Nanobody mutations against a cyanobacterial DUF3136 domain-containing protein

Target: MTATAPQAPSITIGELEANYQLYCKALKMLIAEKRTLNKIQKTVCWGKLATLHHCLPRQYKSPDYLYAQLLKAQSTPKA

Starting nanobody: DVQLVESGGGLVQPGGSLRLSCAASESIFSSYDMAWYRQGPGEQRELVAVISSRGSTAYADSVKGRFTISRDNAKNMVYLLMSNLRPEDTAVYYCNRLSGSPWGQGTQVTVSS

Modelled complex:
């Protein structure tokens, strides 16, 4: 039993879900602008995505998975 | 590394508008992805709006359509235009790199009748 997430009174899974699109769009922007993975991993958006995946793994993919998926999509080969 | 000074906060009625400003050190500002965060009473600091070094933007759903983030790289400034303010927007607002460190003093926005 290693629950490490004492939550602030107003932070809920619902609040994280409400901002999911912001976190994903920020990740997508950073990849498109060629930020290194190390820099992306230090961002607030990465941390929030990791929390969502931890709490709701069937609904939200990990930030590592999303990074790899988005990087592959943005590296679409030319003809 | 970067030093940040937020300004433009104040007391405003619901439905009102404010423009927040963030002055950053000159160093490598134009290469940074910048963001506004806010921290309400007894809450953790949360991401509100993002602007990339190339000018692309993203917003939390709670503020989308009401807040506009912008930047002026020549002046090392980031702005947050807030419209149609609500009591739940009451917070200390901080600008920073998307990494969220280091922090400035913040600027208080209070939305109350």
């Amino acid at each position: 039993m290693t629950a490490t997430a004492p939550q602030a009174p107003s932070i809920t899974i619902g609040e994280l879900e409400a901002n999911y699109q912001l976190y994903c769009k920020a990740l997508k922007m950073l990849i498109a602008e060629k930020r290194t993975l190390n820099k992306i991993q230090k961002t607030v958006c990465w941390g929030k995505l990791a929390t969502l995946h931890h709490c709701l793994p069937r609904q939200y993919k990990s930030p590592d998975y999303l990074y790899a998926q988005l990087l592959k999509a943005q590296s679409t080969p030319k003809a | 590394d970067v030093q940040l000074v937020e300004s433009g906060g104040g007391l405003v009625q619901p439905g009102g508008s404010l423009r927040l400003s963030c002055a950053a050190s000159e160093s490598i500002f134009s290469s940074y992805d910048m963001a506004w965060y806010r921290q309400g009473p007894g809450e953790q600091r949360e991401l509100v709006a993002v602007i990339s070094s190339r000018g692309s933007t993203a917003y939390a759903d709670s503020v989308k359509g009401r807040f506009t983030i912008s930047r002026d790289n020549a002046k090392n400034m980031v702005y947050l235009l807030m419209s149609n303010l609500r009591p739940e927007d009451t917070a200390v607002y901080y600008c920073n790199r998307l990494s969220g460190s280091p922090w400035g003093q913040g600027t208080q926005v209070t939305v109350s009748s």

The starting design sits against a largely helical face of the target. Its CDR2 covers target K25 and M29 and hydrogen-bonds to E33 and R35. In CDR1, D33 forms a salt bridge with target R35 but also lies near the like-charged E33. In CDR3, L98 packs against target L30 and T43 and makes a backbone hydrogen bond with V44. Framework Y37 and L47 rest on target V44 and L22, respectively.

All structures here are predicted, and the binding outcomes are computed from them rather than measured. Numbering is sequential along each chain, not by an antibody scheme. Mutations are always in the nanobody, and the parent is the best design so far.

1. S56→Y/A58→D changes CDR2 residues lying against target M29 and K25, respectively. Predicted binding is much weaker. No reliable pose emerges, so the effect of the bulky ring cannot be separated from that of the added charge.

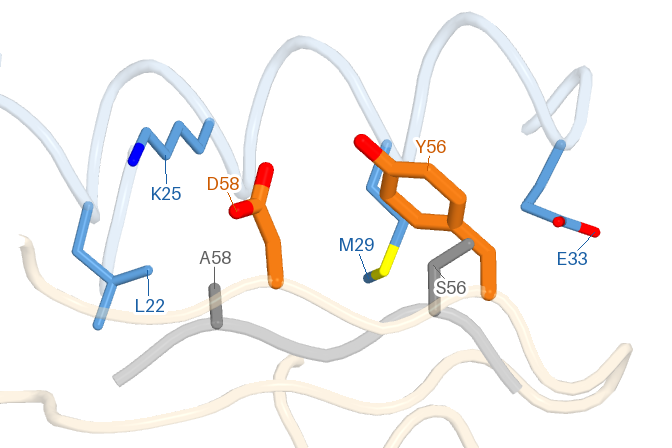
S56→Y and A58→D near target K25 and M29, with old side chains gray, new ones orange and target residues blue. Here and below, any dashes link polar atoms that lie close in one sampled model; the description keeps to bonds found in a majority of the models.

2. V50→H/S52→D/S53→Y replaces a valine touching target M29 and the serines that hydrogen-bond to E33 and R35. Predicted affinity falls sharply, and the nanobody cannot be placed with confidence. Repulsion between the new aspartate and target E33 is one plausible contributor.

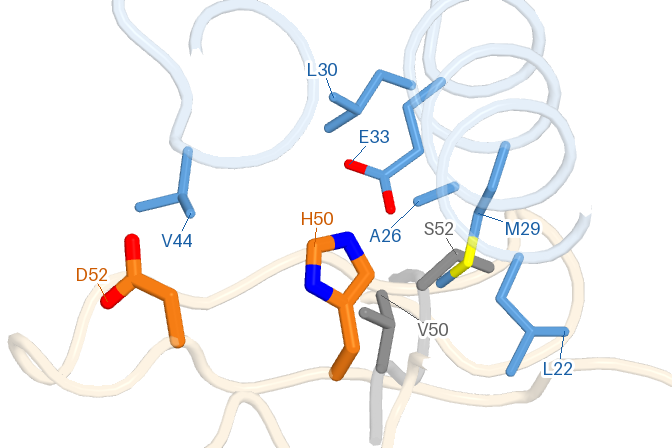
V50→H and S52→D with target M29, L30 and E33.

3. S52→Y/S53→N alters the same serines, the partners of target E33 and R35. The pair is predicted to be severely damaging. The pose is uncertain, but this polar edge may need short side chains to fit.

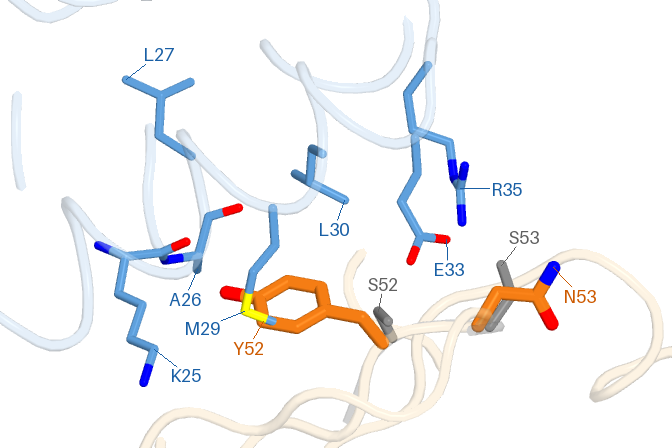
S52→Y and S53→N, laid onto the parent's pose, near target E33 and R35.

4. R54→Y/A58→Y/Y59→E changes residues that pack against target E33, pack against K25 and graze L22, respectively. The modelled interaction gets far weaker. With no dependable pose, the cause stays open, and the starting design remains the parent.

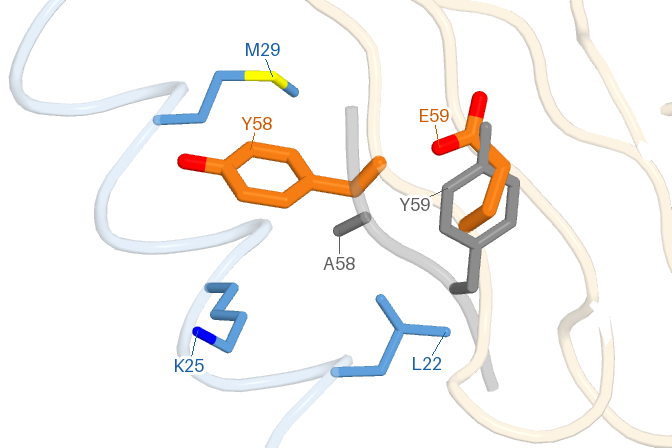
A58→Y and Y59→E beside target L22, K25 and M29.

5. S56→A/Y59→D/L98→V affects the serine on target M29, the tyrosine grazing L22, and the leucine engaging L30, T43 and V44. Predicted affinity increases, and this candidate becomes the parent. The nanobody shifts: V98 packs against target A26, M29 and L30, L47 reaches Y23, and A56 has no consistent partner. The D33 salt bridge and the S52 and S53 hydrogen bonds disappear. Better nonpolar packing may outweigh those losses, though no single mutation can be credited.

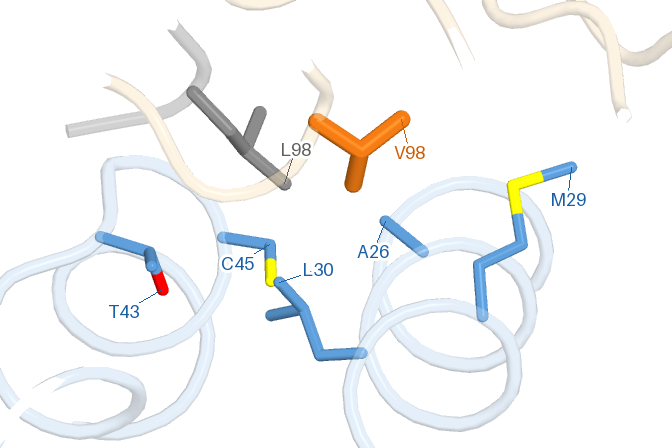
L98→V among target A26, M29, L30 and T43.

6. D33→F/D59→Y replaces the aspartate that touches target M29 and sits near E33, and restores the tyrosine by L22. Predicted binding is stronger, and both mutations are carried forward. In a shifted pose, F33 lies across target M29, L30, E33 and R35. The S31 backbone bonds to target R35, and S52 regains E33. Since position 59 still only grazes the target, the likelier cause is the ring, which covers nonpolar surface and removes a charge repulsion.

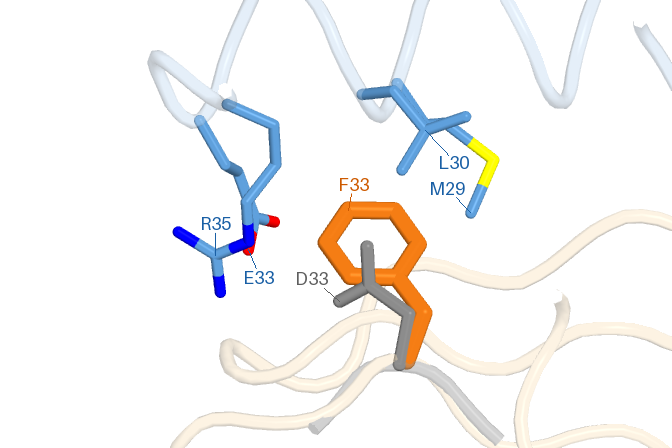
D33→F with target M29, L30, E33 and R35, the old binder laid onto the new pose.

7. F33→W/R54→L enlarges that ring and replaces the arginine that packs on target E33 and bonds to it through the backbone. Predicted affinity decreases steeply, with no trustworthy pose. Tryptophan may be too large, or the positive charge beside target E33 may be missed.

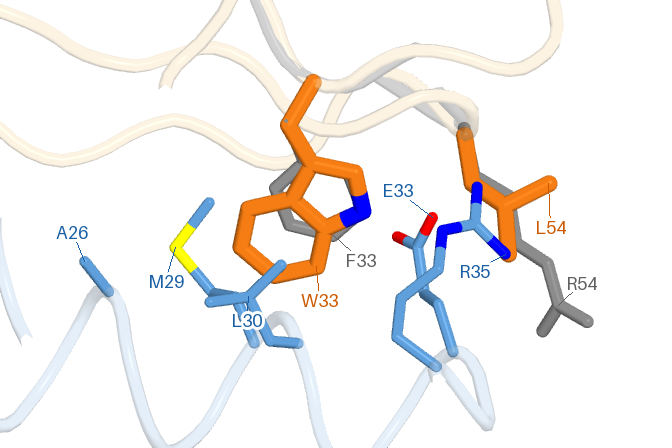
F33→W and R54→L, laid onto the parent's pose, near target M29, L30, E33 and R35.

8. V98→L/S101→G changes a valine that now touches target T43 and bonds to the V44 backbone, along with a serine that has no regular partner. The pair is predicted to be advantageous and joins the parent. L98 keeps those contacts and also reaches target L30, while G101 stays clear of the target. Leucine's extra length probably fills the space better, although glycine could affect the loop's shape.

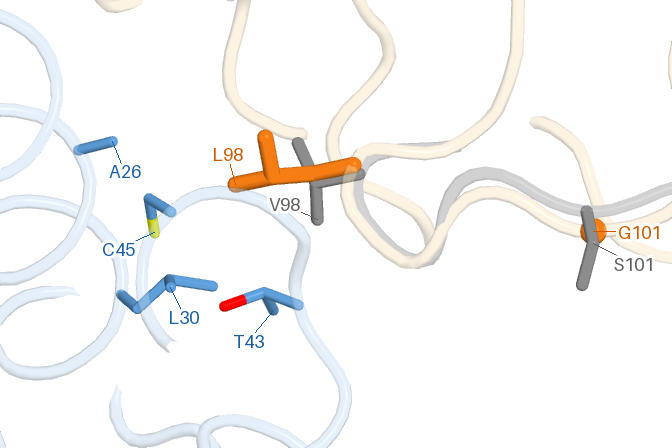
V98→L and S101→G, with target A26, L30, T43 and C45.

9. S31→H/L98→S alters the residue whose backbone bonds to target R35 and the leucine against L30 and T43. Predicted binding is far weaker, and the placement becomes unreliable. Serine would leave much of leucine's nonpolar site empty, though histidine may share responsibility.

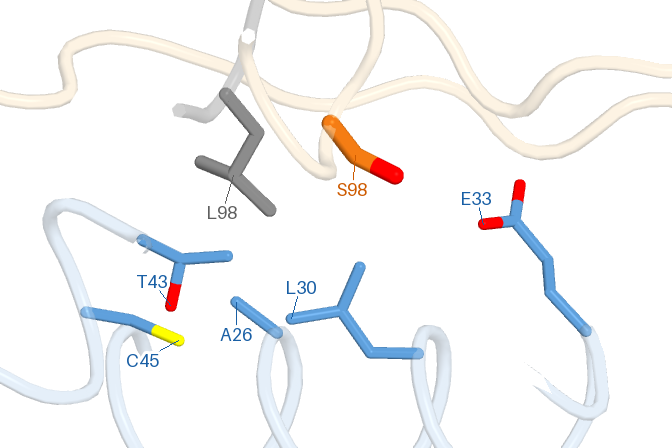
L98→S near target L30 and T43.

10. T57→S/S99→G trims a threonine whose backbone bonds to target K25 and a serine that brushes K42, T43 and V44. Predicted affinity falls markedly. Both positions keep their contacts, so the interface offers no clear explanation. Greater loop flexibility is one possibility.

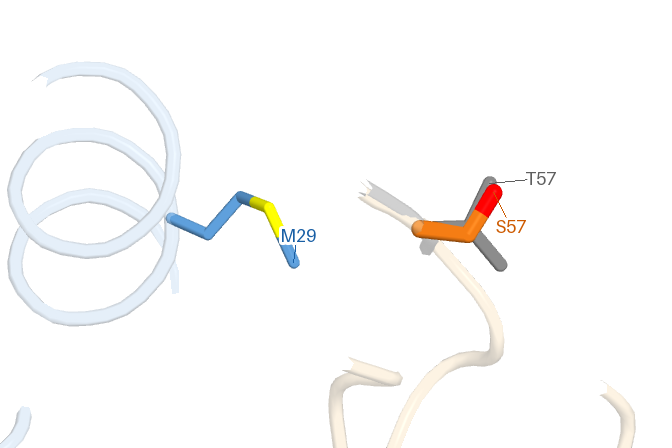
T57→S beside target M29.

11. S31→Q/A58→I/Y59→F changes residues that bond to target R35, pack against K25 and graze L22, respectively. The modelled interaction gets weaker. Q31 and F59 keep the old contacts, and I58 spreads over target L22, K25, A26 and M29. However, the T57 backbone bond to target K25 is lost, and nanobody K64 approaches that like-charged lysine. Added bulk at 58 may displace the backbone.

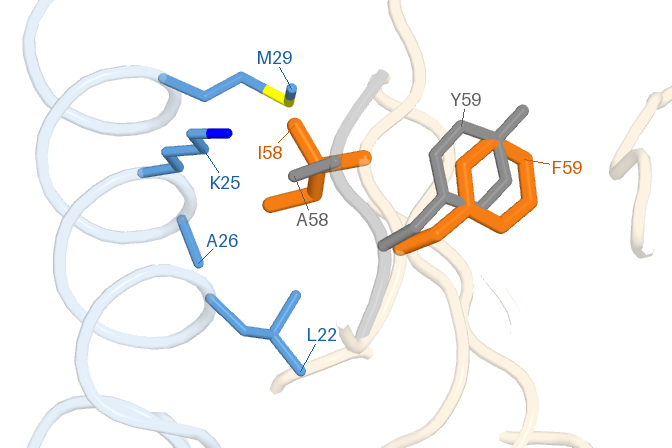
A58→I and Y59→F with target L22, K25, A26 and M29.

12. F33→K/R54→T/L98→M replaces the ring on target M29 and L30, the arginine on E33, and the leucine on L30 and T43. The combination is predicted to be highly damaging. No credible pose results, perhaps because both side chains covering target L30 change at once, one to a charged residue.

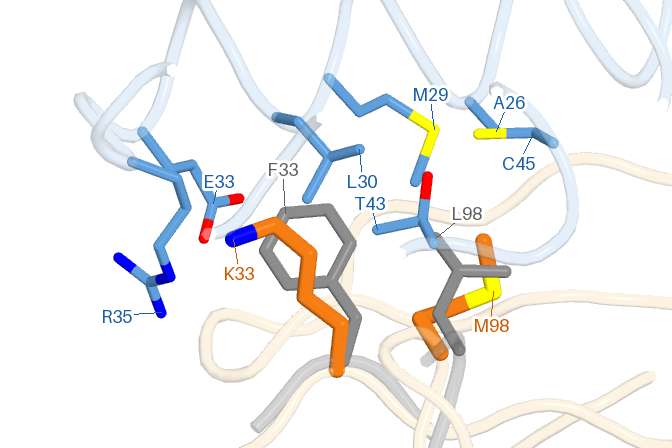
F33→K and L98→M, laid onto the parent's pose, around target M29, L30, E33 and T43.

13. S53→A/T57→D/A58→D replaces the serine bonding to target E33 and R35 and both residues contacting K25. Predicted affinity decreases greatly. D58 forms a salt bridge with target K25, but the backbone bond from 57 disappears, and A53 has only a backbone bond to E33. The new ion pair apparently cannot repay the lost hydrogen bonds.

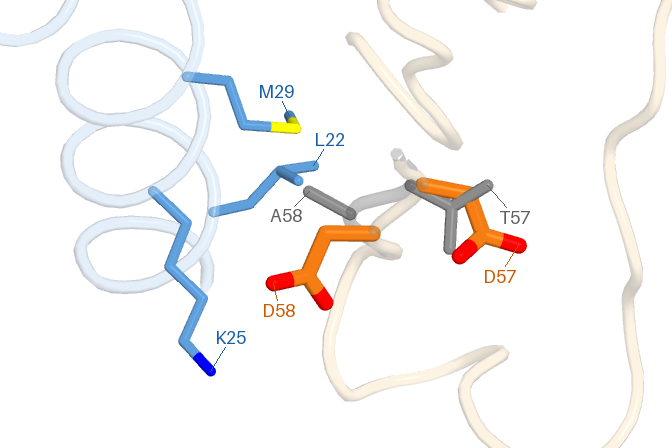
T57→D and A58→D near target L22, K25 and M29.

14. S52→R/T57→P changes the hydrogen-bond partners of target E33 and K25. Predicted binding is weaker. The pose moves, neither new residue holds a lasting contact, and F33 slips off target L30 and R35. Arginine may be too long to pair with target E33 from here, and proline lacks a backbone NH and constrains the chain.

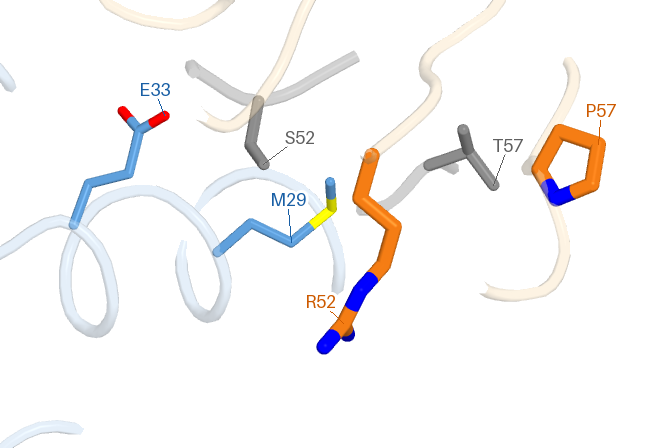
S52→R and T57→P with target M29 and E33.

15. S31→G/F33→L/L98→D alters the backbone partner of target R35 and both side chains covering L30. Predicted affinity falls a long way. G31 loses its bond, and L33 packs only against target M29, with a backbone bond to E33. D98 leaves its site for a salt bridge with target R35, close to the like-charged E33. Uncovering target L30 and losing the V44 backbone bond probably cost more than the bridge returns.

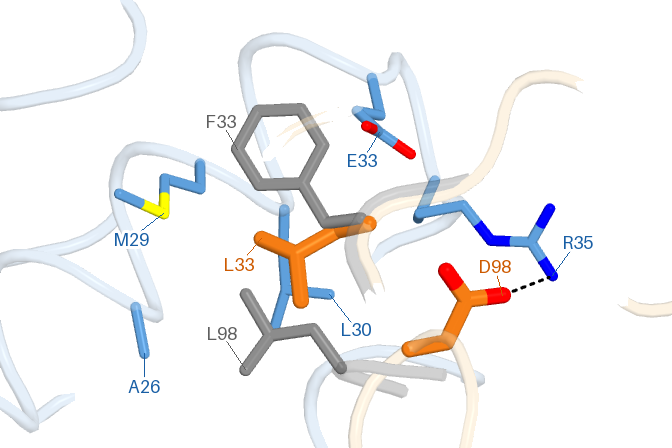
F33→L and L98→D near target L30, E33 and R35, the old binder laid onto the new pose.

16. R54→N/Y59→L/L98→Y changes the arginine on target E33, the tyrosine grazing L22, and the leucine on L30 and T43. The modelled interaction gets much weaker, and no convincing pose is found. Tyrosine may crowd the leucine's site, but its effect is not isolated.

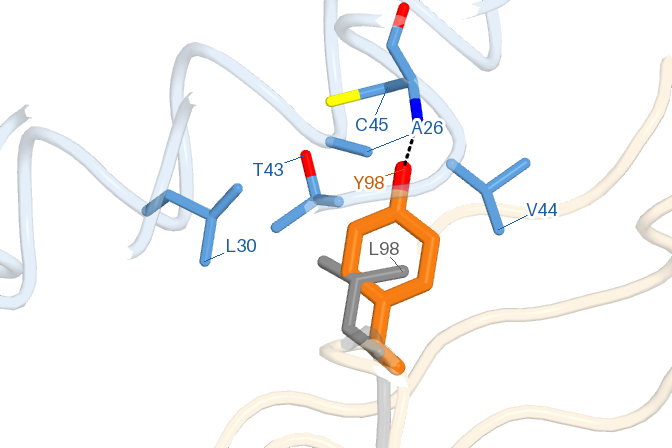
L98→Y among target L30, T43, V44 and C45.

17. A58→L/S99→R enlarges the alanine against target K25 and the serine brushing K42, T43 and V44. Predicted affinity decreases. R99 adds no firm contact, while L58 extends to target A26 and M29. As with isoleucine here, the T57 bond to target K25 is lost and nanobody K64 nears that lysine, again suggesting that bulk displaces the backbone.

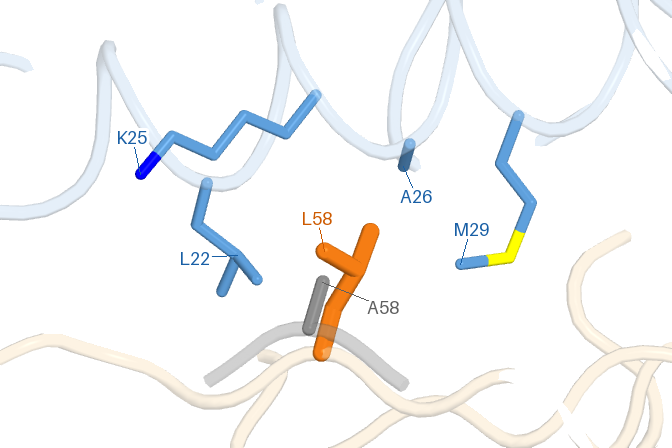
A58→L with target L22, K25, A26 and M29.

The best design overall is candidate 8, which differs from the start by D33→F/S56→A/S101→G. Its predicted binding is much stronger than the starting design's, and its interface is modelled with confidence.

Final nanobody: DVQLVESGGGLVQPGGSLRLSCAASESIFSSYFMAWYRQGPGEQRELVAVISSRGATAYADSVKGRFTISRDNAKNMVYLLMSNLRPEDTAVYYCNRLSGGPWGQGTQVTVSS

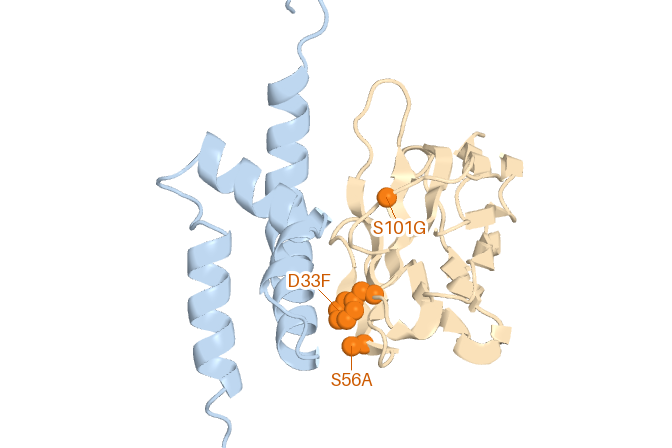
The final complex, with the target pale blue, the nanobody pale orange and the side chains that differ from the start as orange spheres.

The predictions favor nonpolar cover for target M29 and L30. Phenylalanine at nanobody position 33 spans both, and leucine at 98 joins L30 to T43 while its backbone bonds to V44. Alanine at 56 rests on target M29, and framework Y37 and L47 extend the packing to V44, L22 and Y23.

Around this core, the models prefer compact side chains and intact hydrogen bonds. Serines at 52 and 53 engage target E33, with S53 and the S31 backbone also holding R35, and R54 lies against E33. Threonine at 57 and alanine at 58 suit target K25, where the backbone bond from 57 appears more useful than extra packing.

The predictions argue against bulk at 52 or 58, an acid at 33 or 52 beside target E33, and polar or charged replacements at 98. They also disfavor trading the existing packing and hydrogen bonds for salt bridges. Every candidate carries several mutations, so these preferences for single positions remain inferences.